Q: What is the target, and where does the binder sit on it?

A: It is a molybdenum cofactor synthesis protein from Natrialbaceae. The site spans helices and neighbouring loops, mixing nonpolar and charged side chains.

Q: Here is the target's sequence: MTADPSRNTSPESRETAPEDEEMNENGDENRTAEEAGTERDPLGVSVVTISADRELESDPAGNVMVTALEEAGHDIATREHIDADHDRVQSIVSRMIDRDDVDVVVTSGATSVEPSDVAIEAVEPLLEKELTAFSELFTALGYEVVGSQIVAARTIAGVADDVPIFCLPGKAPAARLGIEKIILPEMRHLVGVARAHRDESERDEAESEQDSDESEQDEGETTNDTDAESTDGDAR

And here is the starting minibinder: SEAEARRIEAAMETVERKMRGLEIQIKALKAELAAVGPGERGEALKKQIFMLKLQHDILQEELHELMVILARVRRQ

Predicted structure:
């Protein structure tokens, strides 16, 4: 058992503190400290139902998703029911991934091939990493249920800003399939992996601040430079 | 028309037969699950039951739609 969560630089030389946990036998949980703070806690899930129907009072797919998530011990951080409008879908999803209490976003509806079905098109540009295996697995499982009718049932999943996002069809049986057989089994792992990447970036930035203050001197000029390429600085 | 109503009623009977077949299968698998308990076989049975229940739910939605159509046709 390694003693310290900082076991990460080089296993041998820094590991004189074995209490930290370990990998490996695991028991004690070879879990590192960063995982321990995440895993026993409920995840916060944003649930977004997208419907072209003016009668927004009934939401069977949303109900199925909320029930399944709560029975698995998670919290519903937000629940929204919105029109199938590209900009509204994109705006809501963007805002949900920025919330501190949202670990995962799940949408239902507007994914088939009708002209008003825009959920995938609205969400796809937000994704930094697409989980193409999600749609492949959803189709394989759905084929067991409905055969070739699954061809019209589009889905997408991915990660944006280190938050997993899943877009499901709007019918309650399809939402149940995606939630219970794919999302719930994998959601904690996906959140943990996405956060580990973020944690590494923060650590690298901290180290860079120590070493690369000098690289900032070049950038003293970028304050006058409005050309886009040095932009990130976007100084903005 | 009465011919349309009879076609709809025949379609409803077909859906109902499929639903009853699924109910029988689900019941048998639930009995097997209770006998074998937890373990790999039990998990496989749970998945089978889940999938059959999804099929049943879809058929139930189809039956409801047919009932609505039949009511409309009978009013004409």
């Amino acid at each position: 058992m390694t003693a310290d969560p900082s076991r990460n630089t080089s296993p041998e030389s820094r590991e004189t503190a074995p209490e930290d946990e370990e990998m490996n036998e695991n028991g004690d949980e070879n879990r590192t400290a960063e995982e321990a703070g995440t895993e026993r806690d409920p995840l916060g899930v944003s649930v977004v139902t997208i419907s072209a129907d003016r009668e927004l009072e009934s939401d069977p797919a949303g109900n199925v998703m909320v029930t399944a998530l709560e029975e698995a011990g998670h919290d519903i951080a937000t629940r929204e029911h919105i029109d199938a409008d590209h900009d509204r879908v994109q705006s809501i999803v963007s805002r949900m991934i920025d919330r501190d209490d949202v670990d995962v976003v799940v949408t239902s509806g507007a994914t088939s091939v009708e002209p008003s079905d825009v959920a995938i098109e609205a969400v796809e540009p937000l994704l930094e990493k697409e989980l193409t295996a999600f749609s492949e697995l959803f189709t394989a499982l759905g084929y067991e249920v409905v055969g070739s009718q699954i061809v019209a049932a589009r889905t997408i999943a991915g990660v944006a800003d280190d938050v997993p996002i899943f877009c499901l069809p709007g019918k309650a049986p399809a939402a149940r399939l995606g939630i219970e057989k794919i999302i719930l089994p994998e959601m904690r792992h996906l959140v943990g992996v996405a956060r580990a990447h973020r944690d590494e970036s923060e650590r690298d930035e901290a180290e860079s601040e120590q070493d690369s203050d000098e690289s900032e001197q070049d950038e003293g000029e970028t304050t006058n430079d409005t050309d886009a390429e040095s932009t990130d600085g976007d100084a903005r | 028309s009465e011919a349309e109503a009879r076609r709809i009623e025949a379609a409803m009977e077909t859906v109902e037969r499929k639903m009853r077949g699924l109910e029988i299968q689900i019941k048998a698998l639930k009995a097997e699950l209770a006998a074998v308990g937890p373990g790999e076989r039990g998990e496989a049975l749970k998945k089978q039951i889940f999938m059959l229940k999804l099929q049943h739910d879809i058929l139930q939605e189809e039956l409801h739609e047919l009932m609505v159509i039949l009511a409309r046709v009978r009013r004409q």

How do they meet?

A: Every structure and binding outcome here is a computer prediction, not a measurement. The binder uses its second helix. Its F50 rests against the target's R176, L177, E180 and K181, while its M51, L54, Q55, I58 and E61 cover a patch that includes target V145 and P173. Binder K47 forms a salt bridge with target E144.

Q: If we swap in F50→W/D57→A, does the binder hold on any differently?

A: Yes, it is predicted to lose some hold. The larger ring hydrogen-bonds to target E180 but leaves R176, and binder M51 loses target L141 and L177. Binder position 57 makes only glancing contact either way. Tryptophan may fit less well, though neither replacement is isolated.

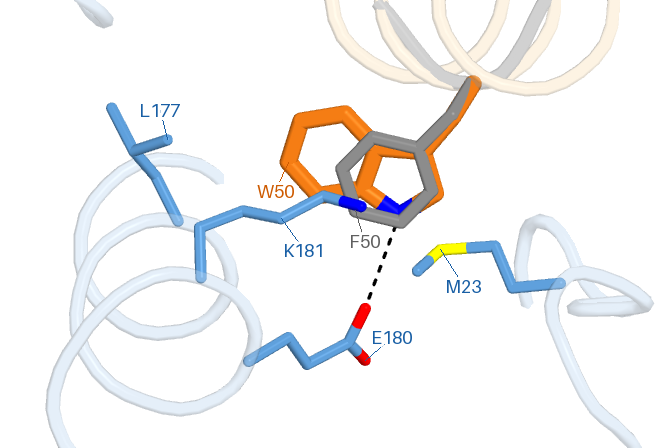
F50→W near target M23, L177, E180 and K181, with the old side chain gray, the new one orange and target residues blue. Dashes in these pictures mark polar contacts in a single prediction; some don't hold up in repeat predictions, and the text doesn't count them.

Q: Does the binder bind better with D57→V/E61→L?

A: No, the prediction is far worse, with no reliable placement. Binder D57 grazes target P173 and R176, and binder E61 lies against P173. Making both acids nonpolar may suit this partly charged surface poorly.

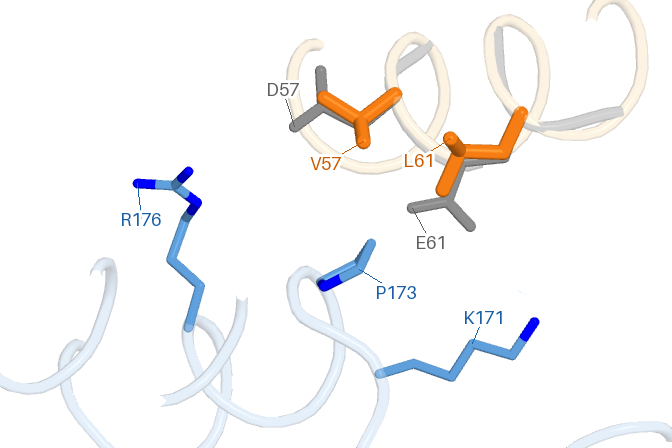
D57→V/E61→L overlaid on the earlier pose, by target K171, P173 and R176.

Q: Is Q60→A bad news for binding?

A: No, it is neutral in the model. Neither side chain keeps steady contact with the target, so there seems little to lose. The starting design remains the running best.

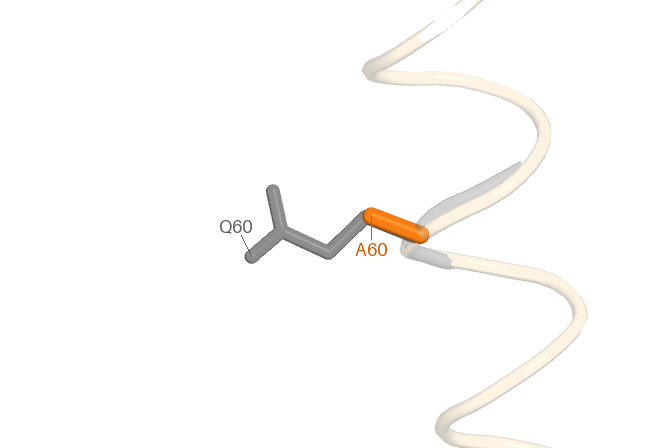
Q60→A, with no target residue near enough to draw.

Q: Does F50→V/Q55→M change the binder's hold?

A: Yes, predicted binding falls sharply and the pose becomes uncertain. Valine probably cannot span the surface binder F50 covers, and methionine cannot reproduce the hydrogen bond from binder Q55 to the backbone of target E144. Either loss could be responsible.

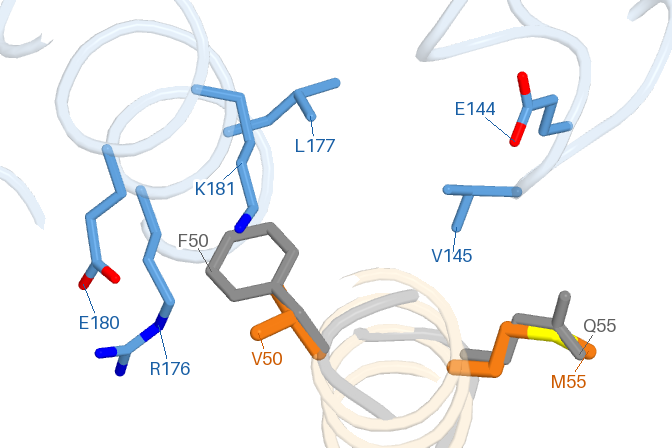
F50→V/Q55→M overlaid on the earlier pose, by target E144, V145, R176, L177, E180 and K181.

Q: Is binding better with K47→R/E61→R?

A: No, it is predicted to be far worse, without a dependable pose. Arginine keeps the charge that pairs binder position 47 with target E144, but at 61 it reverses the charge and adds bulk beside target P173. That makes 61 the likelier culprit, though unproven.

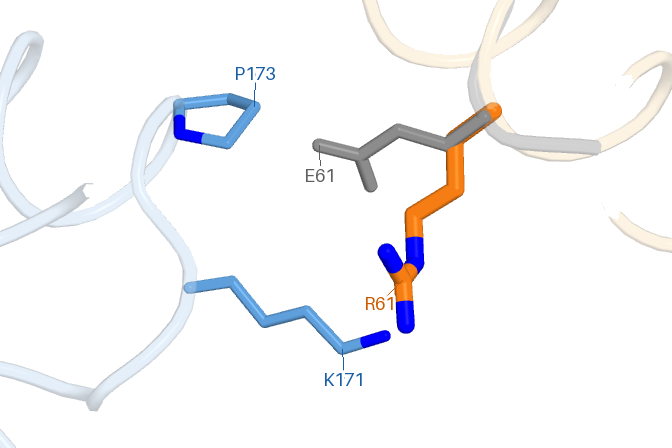
E61→R overlaid on the earlier pose, by target K171 and P173.

Q: Does E61→A hurt?

A: No, computed binding is about the same. Alanine gives up target P173 and the pose shifts: binder K53 meets target R176 and binder D57 meets target A172, while binder M51 and L54 lose some packing. These gains and losses may cancel.

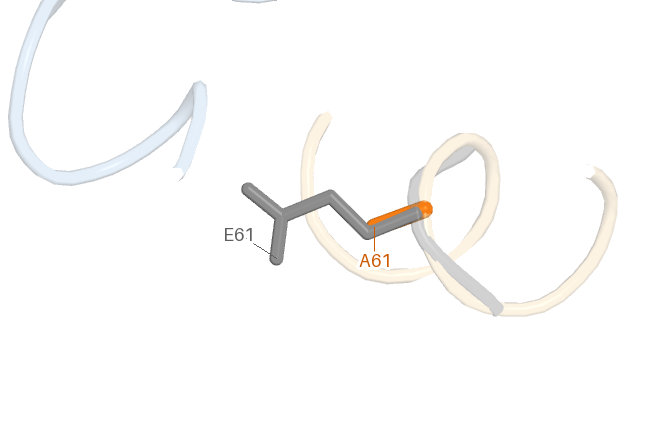
E61→A, with no target residue near enough to draw.

Q: If we swap in F50→M, is the hold any different?

A: Yes, it is predicted to be much weaker, and the model cannot place the binder with confidence. Methionine is nonpolar but flexible, which suggests that the surface around target L177 needs a flat ring as well as hydrophobicity.

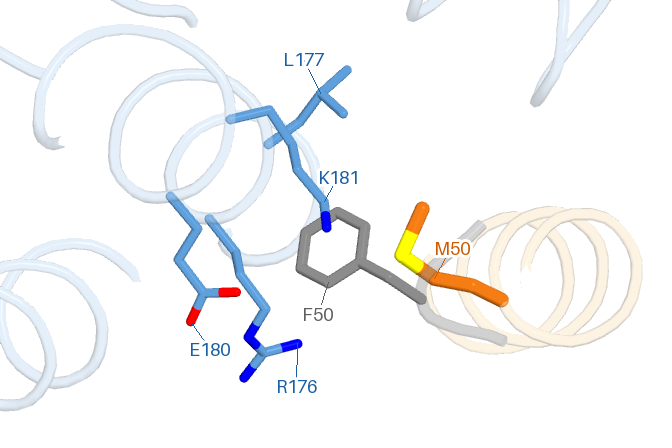
F50→M beside target R176, L177, E180 and K181.

Q: Does the binder do better with F50→K?

A: No, far worse in the prediction, with no settled pose. Lysine could in principle pair with target E180, but it removes the ring and probably brings positive charge close to target R176 and K181.

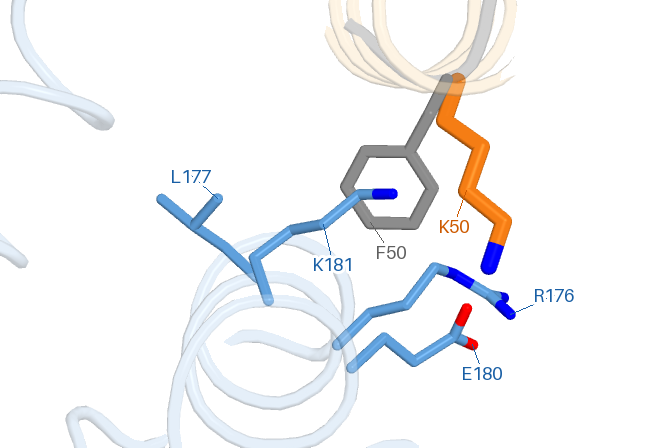
F50→K overlaid on the earlier pose, by target R176, L177, E180 and K181.

Q: Is D57→S/E61→R bad news?

A: Yes, predicted binding suffers badly, and no trustworthy pose emerges. The binder loses both acids beside target P173. Both designs with R61 fare poorly, consistent with repulsion from target K171, although each carries a second replacement.

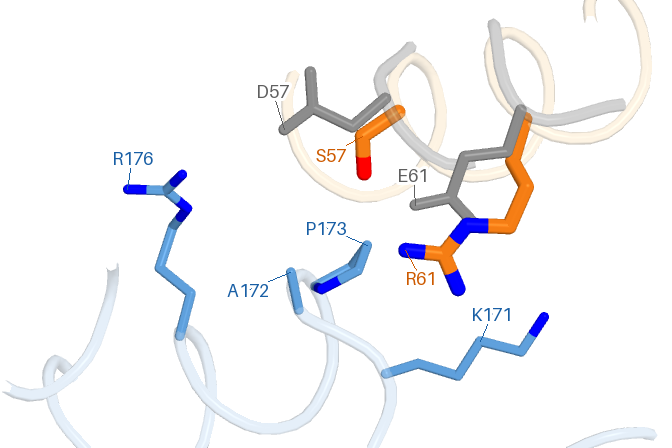
D57→S/E61→R overlaid on the earlier pose, by target K171, A172, P173 and R176.

Q: Does the binder hold on differently with L54→S?

A: Not really; the modelled hold is much as before. Leucine nestles among target V145, P173, R176 and L177, whereas serine only brushes P173 and R176. The pose shifts, costing binder M51 and Q55 some packing but bringing binder K53 against target R176 and binder D57 against target A172, which may compensate.

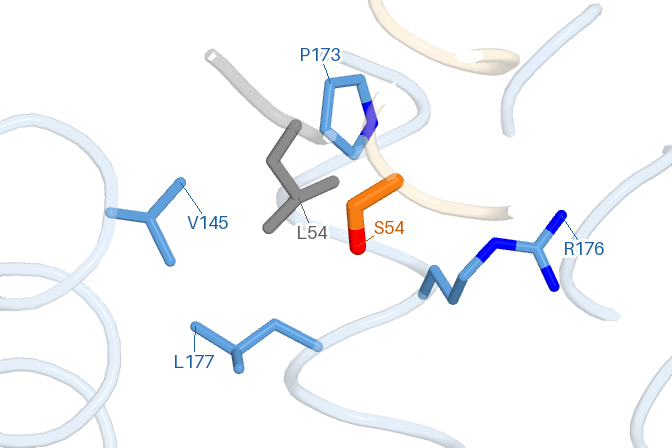
L54→S beside target V145, P173, R176 and L177.

Q: Does F50→H improve binding?

A: No, it is predicted to be far worse, and the placement is unreliable. Histidine keeps a flat ring, but a smaller, more polar one, which probably matches target L177 and the neighbouring side-chain stems poorly.

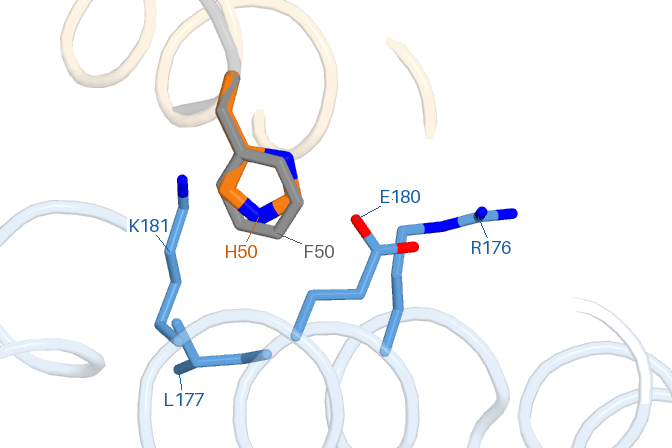
F50→H overlaid on the earlier pose, by target R176, L177, E180 and K181.

Q: Is F50→N bad for binding?

A: Yes, computed binding drops steeply, leaving no credible pose. A short polar amide presumably cannot cover the surface phenylalanine occupies between target R176 and K181. The starting design is still the running best.

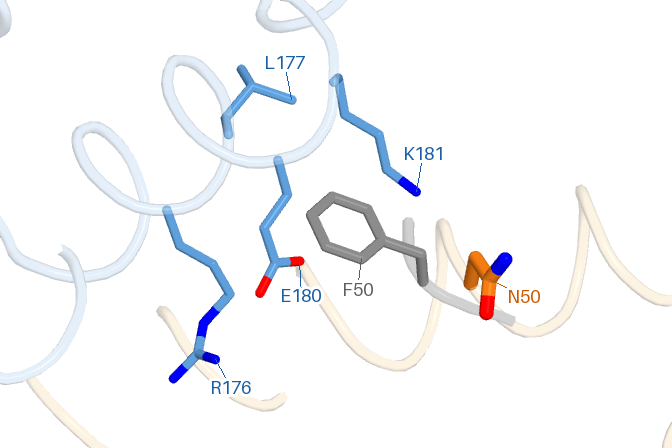
F50→N beside target R176, L177, E180 and K181.

Q: If we swap in E61→D, does the hold change?

A: Yes, it is predicted to hold far better, and this design becomes the running best. Where glutamate leans on target P173, the shorter aspartate fits against K171 and A172 and hydrogen-bonds to the A172 backbone. That residue begins a helix, where exposed backbone NH groups suit a carboxylate.

The pose also shifts: binder K53 gains target R176 and binder D57 gains target A172, while binder M51 and L54 lose some packing. The same changes accompany E61→A without benefit, so the aspartate's own contacts probably explain the gain.

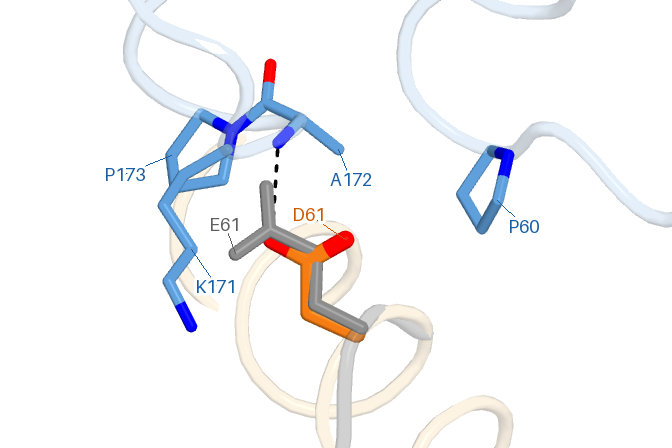
E61→D beside target P60, K171, A172 and P173.

Q: With D61 carried forward, is binding better with K46→L?

A: No, the prediction is about the same. Neither lysine nor leucine steadily engages the target, so the charge here appears to matter little.

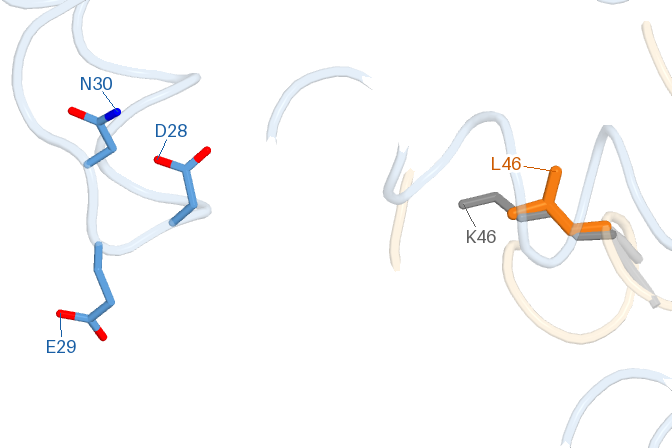
K46→L with target D28, E29 and N30.

Q: Is K46→N bad news?

A: No, predicted binding is essentially unchanged. Asparagine also finds no lasting partner, which fits a position outside the interface. The running best keeps K46.

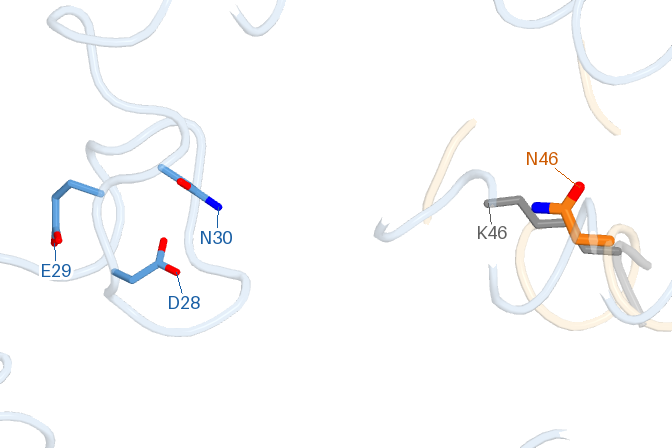
K46→N with target D28, E29 and N30.

Q: Does R72→V alter the hold?

A: Yes, the modelled hold is far weaker. In the running best, binder R72 forms salt bridges with D53 and E55 in a target loop; short, uncharged valine makes no stable contact. The pose shifts, binder M67 and V68 leave target L56, and binder R75 loses its salt bridge to target E55. The arginine seems to help tether this end of the helix.

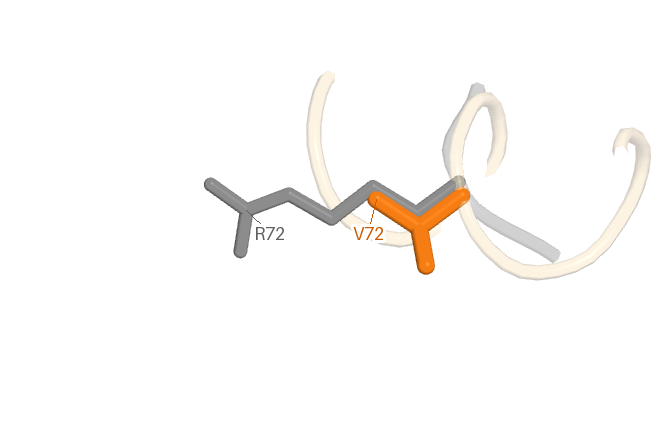
R72→V, with no target residue near enough to draw.

Q: Does the binder bind better with I58→S/Q60→A?

A: Yes, it is predicted to bind better, and both replacements join the running best. Serine only skims target P173, where isoleucine sits snugly. Binder position 60 now touches target P60, whether as glutamine or alanine. Further along, binder M67 moves from target L56 to target S58, binder V68 gains target D53, and binder R72 loses its salt bridges. Smaller side chains may let the helix settle differently, but the contacts do not clearly explain the gain, and neither replacement can take sole credit.

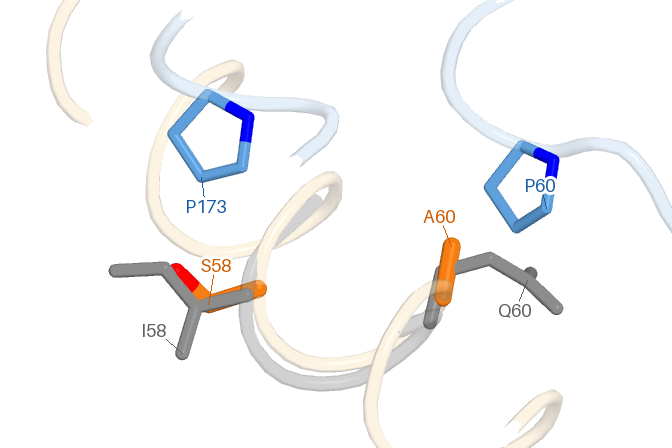
I58→S/Q60→A beside target P60 and P173.

Q: Is K53→D bad news for binding?

A: Yes, predicted binding suffers greatly, so K53 stays. Binder K53 lies along target R176 despite their like charges. Aspartate offers the opposite charge, yet hardly reaches R176, and the binder adopts a different pose. Packing by lysine's long stem may matter more here than charge pairing.

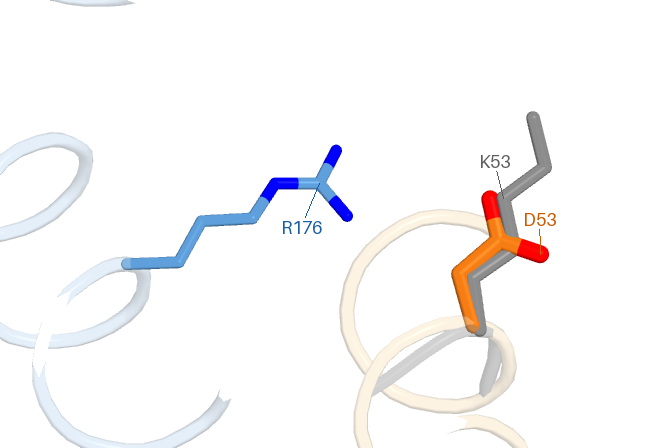
K53→D beside target R176.

Q: Which design is best overall?

A: The one carrying I58→S/Q60→A/E61→D, which has a confidently modelled interface and is predicted to bind far better than the start. Its sequence is: SEAEARRIEAAMETVERKMRGLEIQIKALKAELAAVGPGERGEALKKQIFMLKLQHDSLADELHELMVILARVRRQ

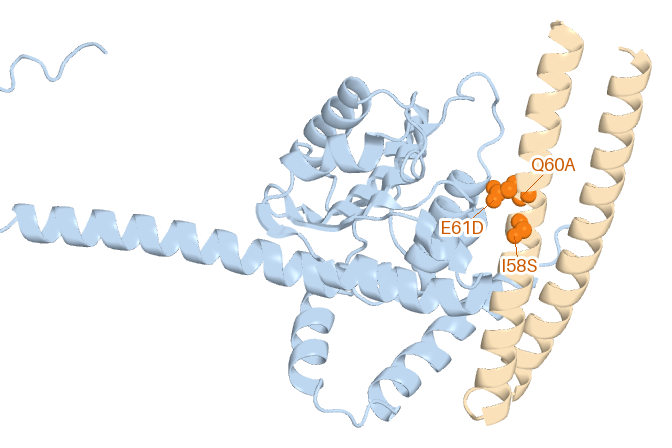
The final complex, with the target pale blue, the binder pale orange and the side chains of I58→S/Q60→A/E61→D as orange spheres.

Q: What does this target want from a binder?

A: The predictions favor a helix with phenylalanine at 50, against target R176, L177, E180 and K181, and aspartate at 61, reaching the backbone of target A172. Between them, binder K53 lays its long side chain along target R176, binder D57 forms a salt bridge with that arginine, and binder L54 covers target V145 and P173, though serine is tolerated there in the starting design. Small residues at binder 58 and 60 are favored as a pair.

At the target's acidic loop, binder H64 hydrogen-bonds to target D53 and S58, binder M67 and V68 add nonpolar packing, and binder R75 pairs with target E55. Arginine is favored over valine at 72, although its salt bridges are absent from the final model.

The predictions argue against replacing F50 or putting aspartate at binder 53 and, less certainly because they come only in pairs, against arginine or leucine at 61.